The target was an XRE family transcriptional regulator from Lachnospiraceae.

Target sequence: MNNELIAKRLKELRKSFEYTQEFVASYLNIGRQAYSHYETGRNAPTTDTLYKLASLYHIPVNDLLKLLSPHPQETYTTPESNNIASNMLSDFLDYLGNPDNEKKLKMLNRKEKELLFCFEKISTKDQDDILEFIKIKARKK

Starting nanobody sequence: EVQLVESGGGLVQAGESLRLSCAASGSIADAKILGWYRQPPGKQREGVAAILSDGTLLYAESVKGRFAISKANAKNTVYLQMNSLRPEDTAVYYCKVFIDGLSYWGQGTQVTVSS

The predicted pose of the binder on its target:
């Protein structure tokens, strides 16, 4: 049974929040060793465990449940897109406070600054997709 | 050089309020950004609230509607009013000032919210 997708995702989520394995295990009311087995792929988390983890990481539980499937999605929305603003405030403030950005941000309003900040953080491919979507919206009356 | 000293932290019960203060050793009137951050136990430091130079207020979604940032330029002080506190608000709270192309951190003040 292939637990690699869920194990990798759980490790990425924990590291992105900078939680220790001991902290996550405590949240789940299990031992650290038992939690470690979810991140190595040795054990598959139960549905109840995935609900608790989704709550901890503020993502829809379905984003975790789909990784238990033997046919993972070829494309999917990343979990962090639903909470980007709350998880990115520190990065946004560092962006705004960086003197290297002063000239390009000088004449922009808050929404434009936030748009540019987010745009610069995504891949070139995603930038192209966003521009196409914006062009479509710009043509409506 | 700007030195920042936070105060007003402590132990409170869930649902109570606290007001944090951050006293600056120099003028904050020309600060580009005045911000509050927190570091919960076992977590990375995260942004909580900020005042931008144009007066815009920004909040993390987790505190919006419960916390309010303000400043008093005459006192060189930044405040964080924290209402309806929850156990997950437990953290060391830091202020940070972006001014003259540099940033400065305070030493932090502990806030502990018991259930």
């Amino acid at each position: 049974m292939n637990n690699e997708l869920i194990a990798k995702r759980l490790k990425e989520l924990r590291k992105s929040f900078e939680y220790t394995q001991e902290f996550v295990a405590s949240y789940l009311n299990i031992g650290r060793q038992a939690y470690s087995h979810y991140e190595t792929g040795r054990n598959a988390p139960t549905t109840d465990t995935l609900y608790k983890l989704a709550s901890l990481y503020h993502i829809p539980v379905n984003d975790l449940l789909k990784l238990l499937s033997p046919h993972p999605q070829e494309t999917y929305t990343t979990p962090e897109s639903n909470n980007i603003a709350s998880n990115m405030l520190s990065d946004f403030l560092d962006y705004l406070g960086n003197p290297d950005n002063e000239k390009k941000l000088k004449m922009l309003n808050r929404k434009e600054k936030e748009l540019l900040f987010c745009f610069e953080k995504i891949s070139t491919k995603d930038q192209d997709d966003i521009l196409e979507f914006i062009k479509i919206k710009a043509r409506k009356k | 050089e700007v030195q920042l000293v936070e105060s007003g932290g402590g132990l409170v019960q869930a649902g109570e309020s606290l007001r944090l203060s951050c006293a600056a050793s120099g003028s904050i009137a020309d600060a580009k950004i005045l911000g509050w951050y927190r570091q919960p136990p076992g977590k990375q430091r995260e942004g909580v609230a900020a005042i931008l130079s144009d007066g815009t207020l920004l909040y993390a979604e987790s505190v919006k509607g419960r916390f309010a940032i303000s400043k008093a330029n005459a006192k060189n002080t930044v405040y964080l009013q924290m209402n309806s506190l929850r156990p997950e608000d437990t953290a060391v709270y830091y202020c940070k000032v972006f001014i003259d192309g540099l940033s400065y951190w305070g030493q932090g003040t502990q806030v502990t919210v018991s259930s």

Every structure and binding outcome here came from computational prediction, not from measurement.

The first trial made L52F in CDR2, and binding was expected to be on par with that of the starting design. The binder's Leu52 had rested against target Leu96. In a shifted pose, the larger phenylalanine also reached target Leu93 and Arg110. The site apparently accepted either nonpolar side chain, but the added reach brought no clear benefit, and the start remained the running best.

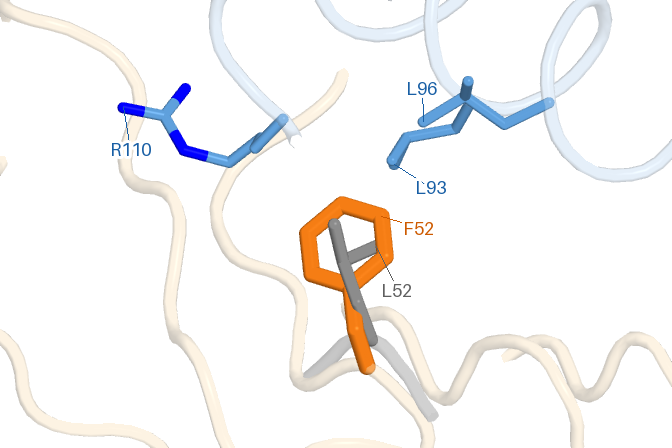
L52F beside target Leu93, Leu96 and Arg110, with the old side chain in gray, the new one in orange and target residues in blue. Only one of the repeated predictions is pictured each time, with dashes for its possible hydrogen bonds; the text goes by what most predictions agree on, which may be fewer bonds.

After L52D in the second trial, the binder showed a predicted loss in affinity relative to the running best. Leucine had offered target Leu96 a hydrophobic partner, whereas the aspartate variant could not be placed reliably. The cost of stripping water from a carboxylate beside a nonpolar surface was a plausible cause. Leucine stayed.

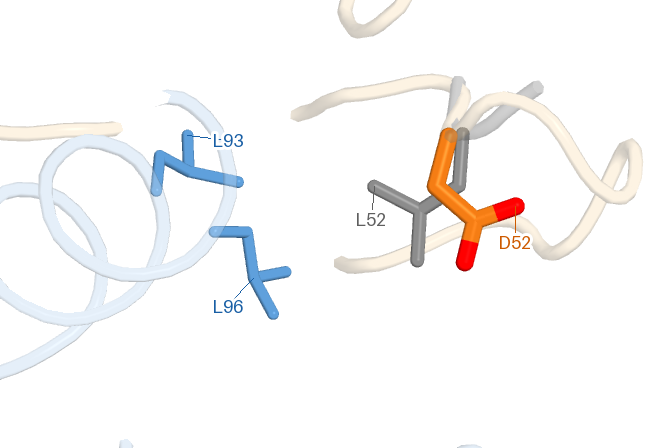
L52D overlaid on the earlier pose, near target Leu93 and Leu96.

The third trial's variant, T56W in CDR2, was predicted to bind more avidly than the running best. Threonine had touched only target Arg110, while tryptophan also lay against target Phe92 and Glu114. Its broad indole probably suited both the aromatic ring and the aliphatic stems of the charged residues. As the pose shifted, binder Asp54 gained a salt bridge to target Arg110, and binder Leu52 eased away from target Leu96. T56W was carried forward.

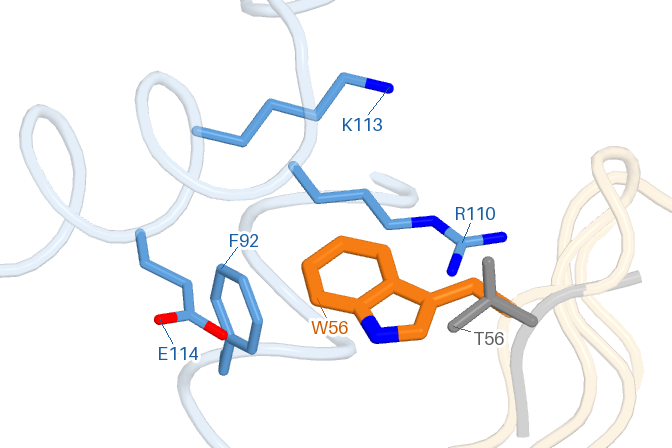
T56W with target Phe92, Arg110, Lys113 and Glu114.

As for the fourth trial's K32Y, W56T and F98T, the binder ended up with worse predicted binding. Binder Lys32 had only grazed the target, but Trp56 had covered the patch around target Phe92, and binder Phe98 had lain against target Asp94 and Gly97. No reliable pose emerged. Undoing the favorable tryptophan edit probably contributed, although the three effects could not be separated. None of the edits was kept.

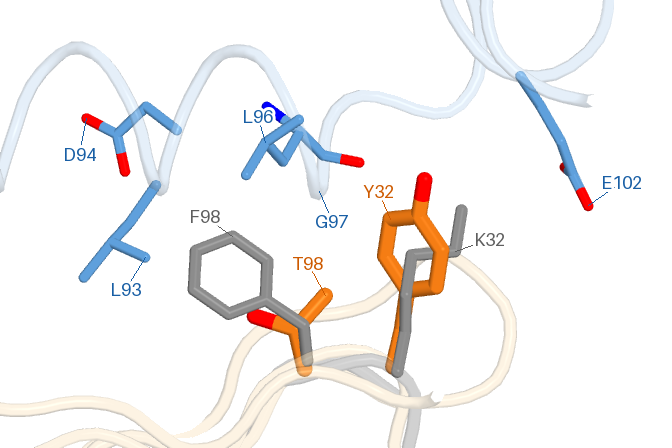
K32Y and F98T overlaid on the earlier pose, near target Leu93, Asp94, Leu96, Gly97 and Glu102.

For the fifth trial's Y59W variant, binding was expected to be stronger than the running best's. Tyrosine at this CDR2 position had scarcely reached target Leu89. With a shift in pose, tryptophan settled against Thr78, Pro79 and Asn83 in a target loop, where its larger ring probably found more surface to cover. Binder Leu57 also met target Tyr76, and binder Phe98 met target Leu93. Y59W joined T56W in the running best.

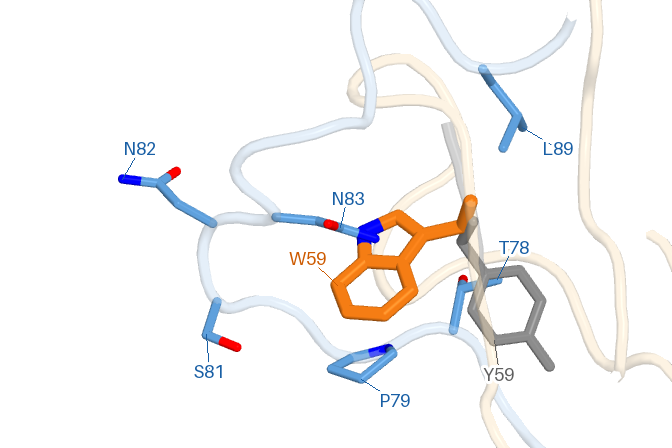
Y59W with target Thr78, Pro79, Ser81, Asn82, Asn83 and Leu89.

After I51N, G55T and G101M in the sixth trial, the binder showed a computed loss in affinity. Binder position 51 traded packing against target Tyr76 for a hydrogen bond to target His58. In place of glycines that had made little contact, binder Thr55 hydrogen-bonded to target Glu80 and Arg110, and binder Met101 touched target Pro99. The shifted pose brought further contacts but cost the binder its Asp54 salt bridge and the Leu57 and Phe98 contacts gained with Y59W. Those losses may have outweighed the gains, and the set was dropped.

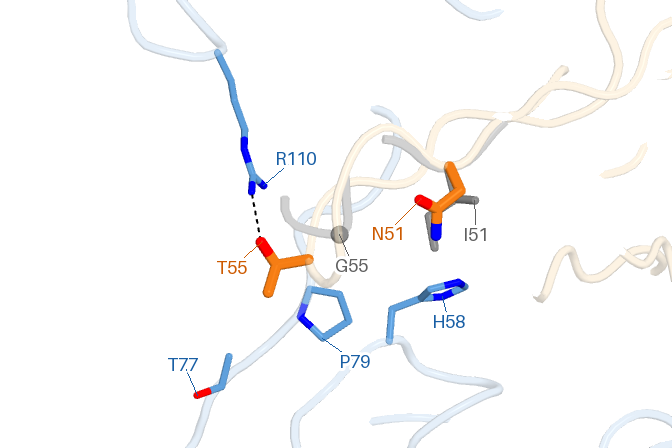
G55T and I51N with target His58, Thr77, Pro79 and Arg110.

The seventh trial's variant, with I51W, L52Y and G55W, was predicted to bind far less avidly than the running best. Binder positions 52 and 55 had been only lightly engaged; now Tyr52 met target Leu96, and Trp55 met target Arg9, Leu13 and Arg110. However, binder positions 51 and 57 both lost target Tyr76, and binder Asp54 gave up its salt bridge and sat near target Glu12, a like charge. Three bulky rings together may have been too much for CDR2, and none was retained.

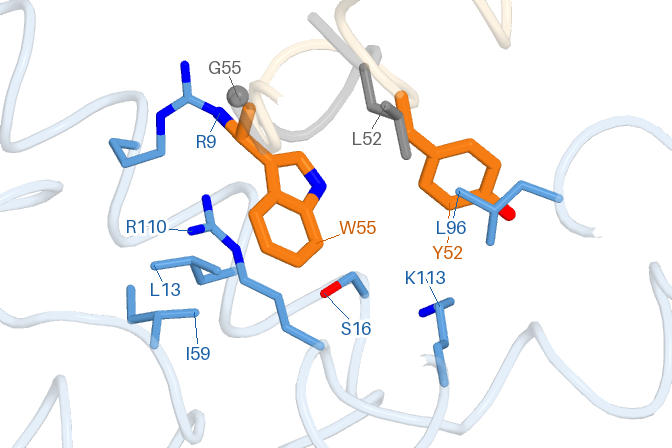
G55W and L52Y with target residues including Arg9, Leu13, Leu96 and Arg110.

With K32L, L57K and F98K in the eighth trial, the modelled binder ended up binding worse. Binder position 32 exchanged a hydrogen bond to the backbone of target Leu96 for contact with target Gly97. Lysine at binder position 57 lost target Tyr76, and at position 98 it kept target Gly97 but lost Leu93 and Asp94. The pose shifted, and reduced hydrophobic packing was a likely cause, though no single edit could be blamed. The running best stood.

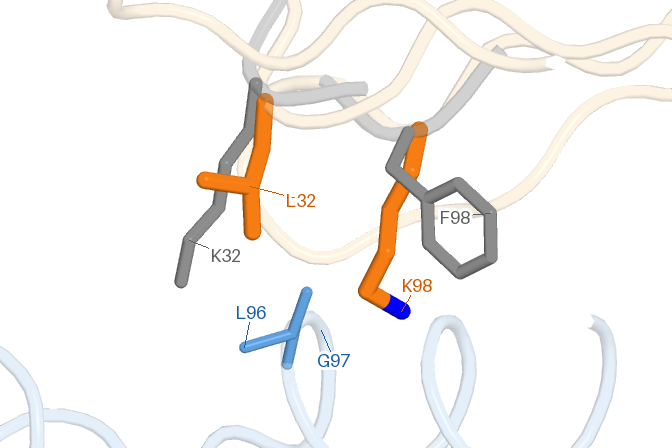
F98K and K32L with target Leu96 and Gly97.

For the ninth trial's W56Q variant, binding was expected to be weaker than the running best's. Tryptophan had by then spanned target Phe92, Leu96, Arg110, Lys113 and Glu114. Glutamine merely brushed Arg110, and the binder's Asp54 salt bridge disappeared. Together with the third trial, this suggested that the indole both covered the patch and helped position the neighboring charge pair. Tryptophan stayed.

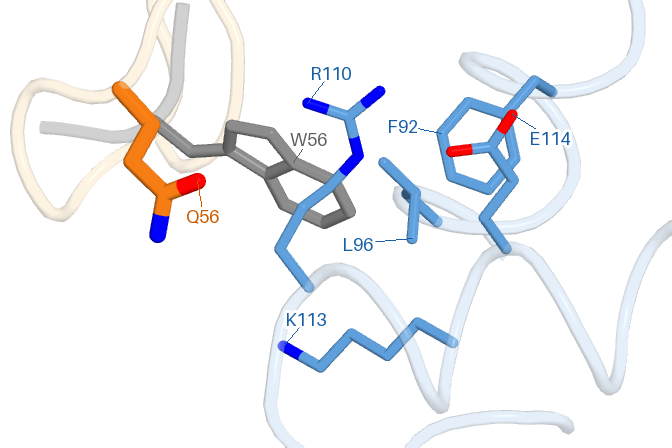
W56Q with target Phe92, Leu96, Arg110, Lys113 and Glu114.

After I33N, D54N and L58F in the tenth trial, the binder showed a large predicted loss in affinity. In a different pose, binder Asn33 hydrogen-bonded to target Asp94 and the Leu93 backbone but lacked isoleucine's contact with target Leu96. Neutral Asn54 in the binder could not keep the salt bridge. Binder Phe58 added target Asn82 and Leu93 to leucine's partners, Leu89 and Phe92. The new contacts apparently failed to compensate, and all three edits were discarded.

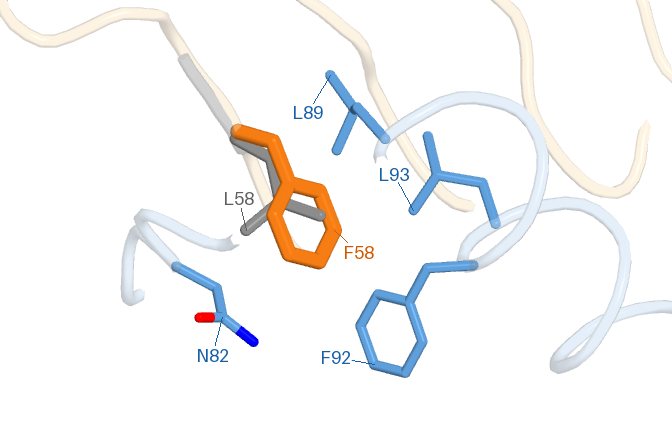
L58F with target Asn82, Leu89, Phe92 and Leu93.

The eleventh trial's variant, I33F in CDR1, was predicted to bind less avidly than the running best. Isoleucine had touched both target Leu93 and Leu96, whereas phenylalanine packed against Leu93 alone. Binder Phe98 also lost its packing against target Leu93 and Asp94. Hydrophobicity alone seemed insufficient here, perhaps because a flat ring fitted less well than a compact, branched chain. Isoleucine stayed.

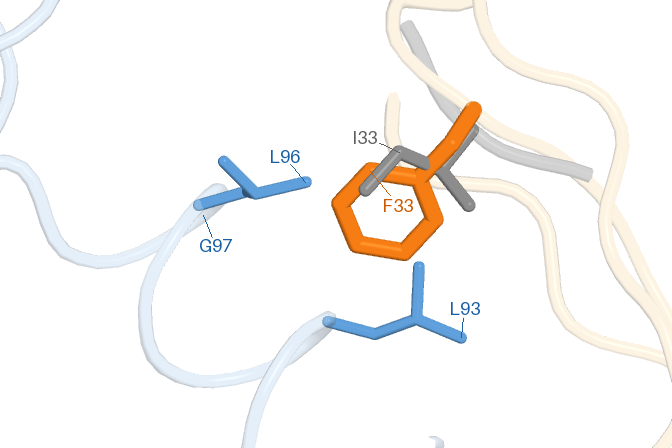
I33F with target Leu93, Leu96 and Gly97.

As for L52V in the twelfth trial, the modelled binder ended up binding about as well as before. In the running best, leucine only skimmed target Leu93 and Leu96, and valine still skimmed Leu96. Shortening a lightly engaged nonpolar side chain probably sacrificed little. The running best was unchanged.

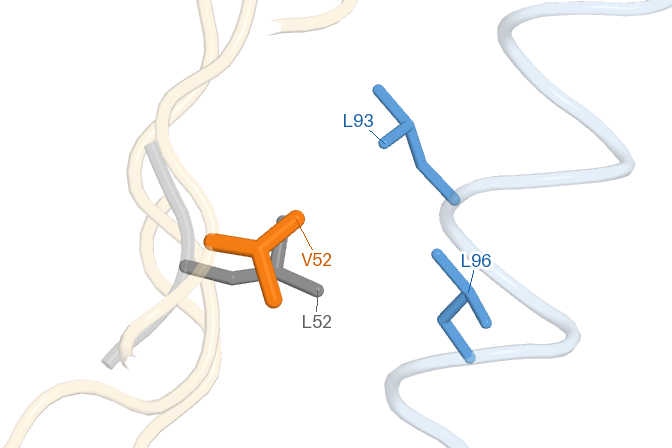
L52V with target Leu93 and Leu96.

For the thirteenth trial's A50L variant, binding was expected to be far weaker than the running best's. The methyl group of this CDR2 alanine had sat directly against target Leu93. The variant gave no trustworthy pose, so crowding was only an inference, but a larger side chain could well have held the surfaces apart. Alanine was retained.

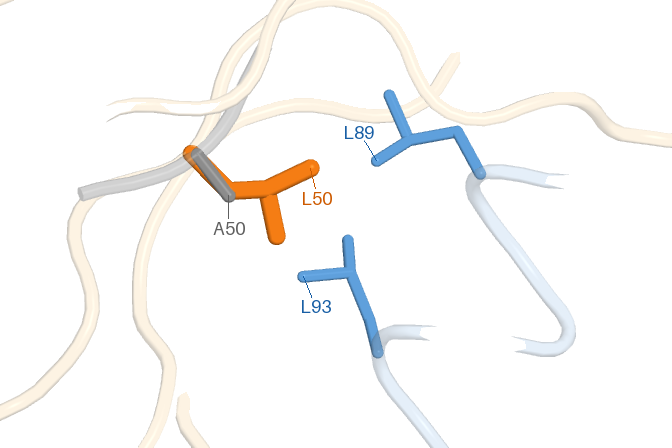
A50L overlaid on the earlier pose, near target Leu89 and Leu93.

After I33H in the fourteenth trial, the binder showed a computed loss in affinity. Where isoleucine had nestled against target Leu93 and Leu96, histidine made only glancing contact with Leu93 and Gly97. Binder Phe98 again came away from target Leu93 and Asp94. Two rings of different polarity had thus caused similar disruption, pointing to shape as a likely constraint. The edit was dropped.

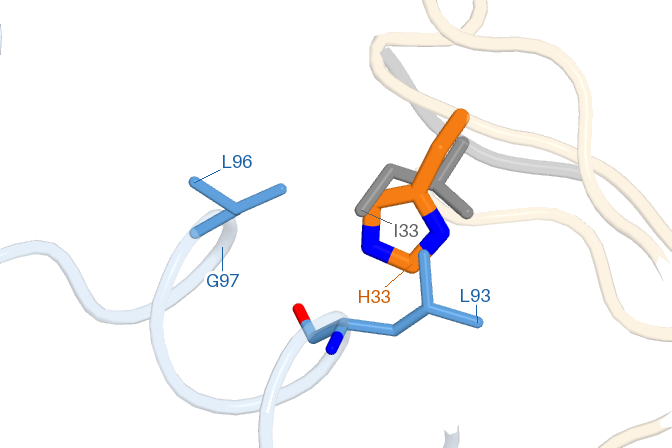
I33H with target Leu93, Leu96 and Gly97.

The fifteenth trial's variant, with D30T, I51V and L58N, was predicted to bind more avidly than the running best. Binder position 30 had no lasting contact before or after, and Val51 preserved the packing against target Tyr76. Binder Asn58 kept target Phe92 but lost Leu89. The gains lay nearby: binder Leu52 met target Leu96, binder Leu57 met target Thr78, and binder Trp59 formed a backbone hydrogen bond with target Ile84. CDR2 may have settled more closely, but the contacts did not reveal which edit was responsible. All three were kept.

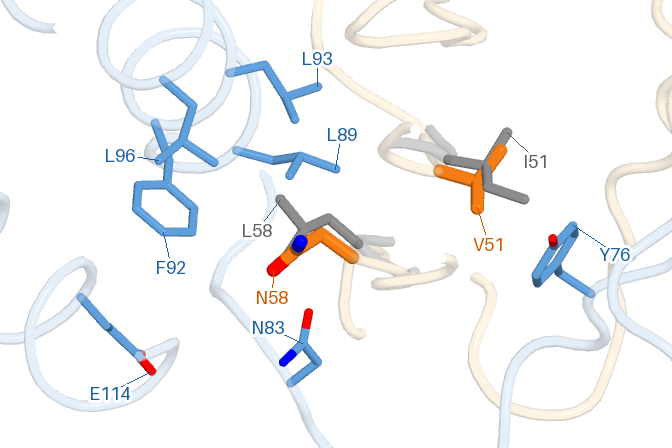
L58N and I51V with target residues including Tyr76, Asn83, Leu89 and Phe92.

The best design overall carried D30T, I51V, T56W, L58N and Y59W. It was predicted to bind far better than the start, with moderate confidence in the modelled interface.

Final sequence: EVQLVESGGGLVQAGESLRLSCAASGSIATAKILGWYRQPPGKQREGVAAVLSDGWLNWAESVKGRFAISKANAKNTVYLQMNSLRPEDTAVYYCKVFIDGLSYWGQGTQVTVSS

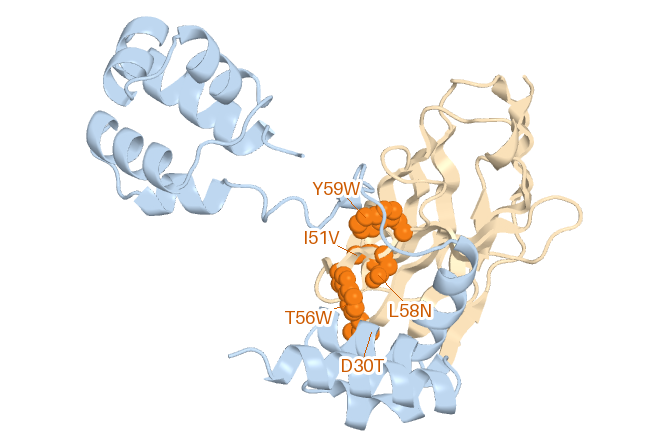
The final complex, with the target in pale blue, the binder in pale orange and side chains that differ from the start as orange spheres.

The predictions favored a binder that fitted closely around the target's helical Leu93 and Leu96, using a branched Ile33, a small Ala50 and a nonpolar residue at position 52. Beside these, binder Tyr37 met target Ser90 and Leu93, while binder Lys96 and Phe98 engaged target Asp94. The clearest gains came from tryptophans at binder position 56, against target Phe92 and Arg110, and at position 59, against the target loop around Pro79. The best design also paired binder Asp54 with target Arg110, set aliphatic residues at binder positions 51 and 57 against target Tyr76, and ran its framework along target Glu74 to Ile84 through backbone hydrogen bonds.

The predictions disfavored bulk at binder position 50, rings at 33, a negative charge at 52 and smaller polar residues at 56. Combinations that broke the binder's Asp54 salt bridge or replaced its Phe98 also fared worse, even when they made new contacts elsewhere.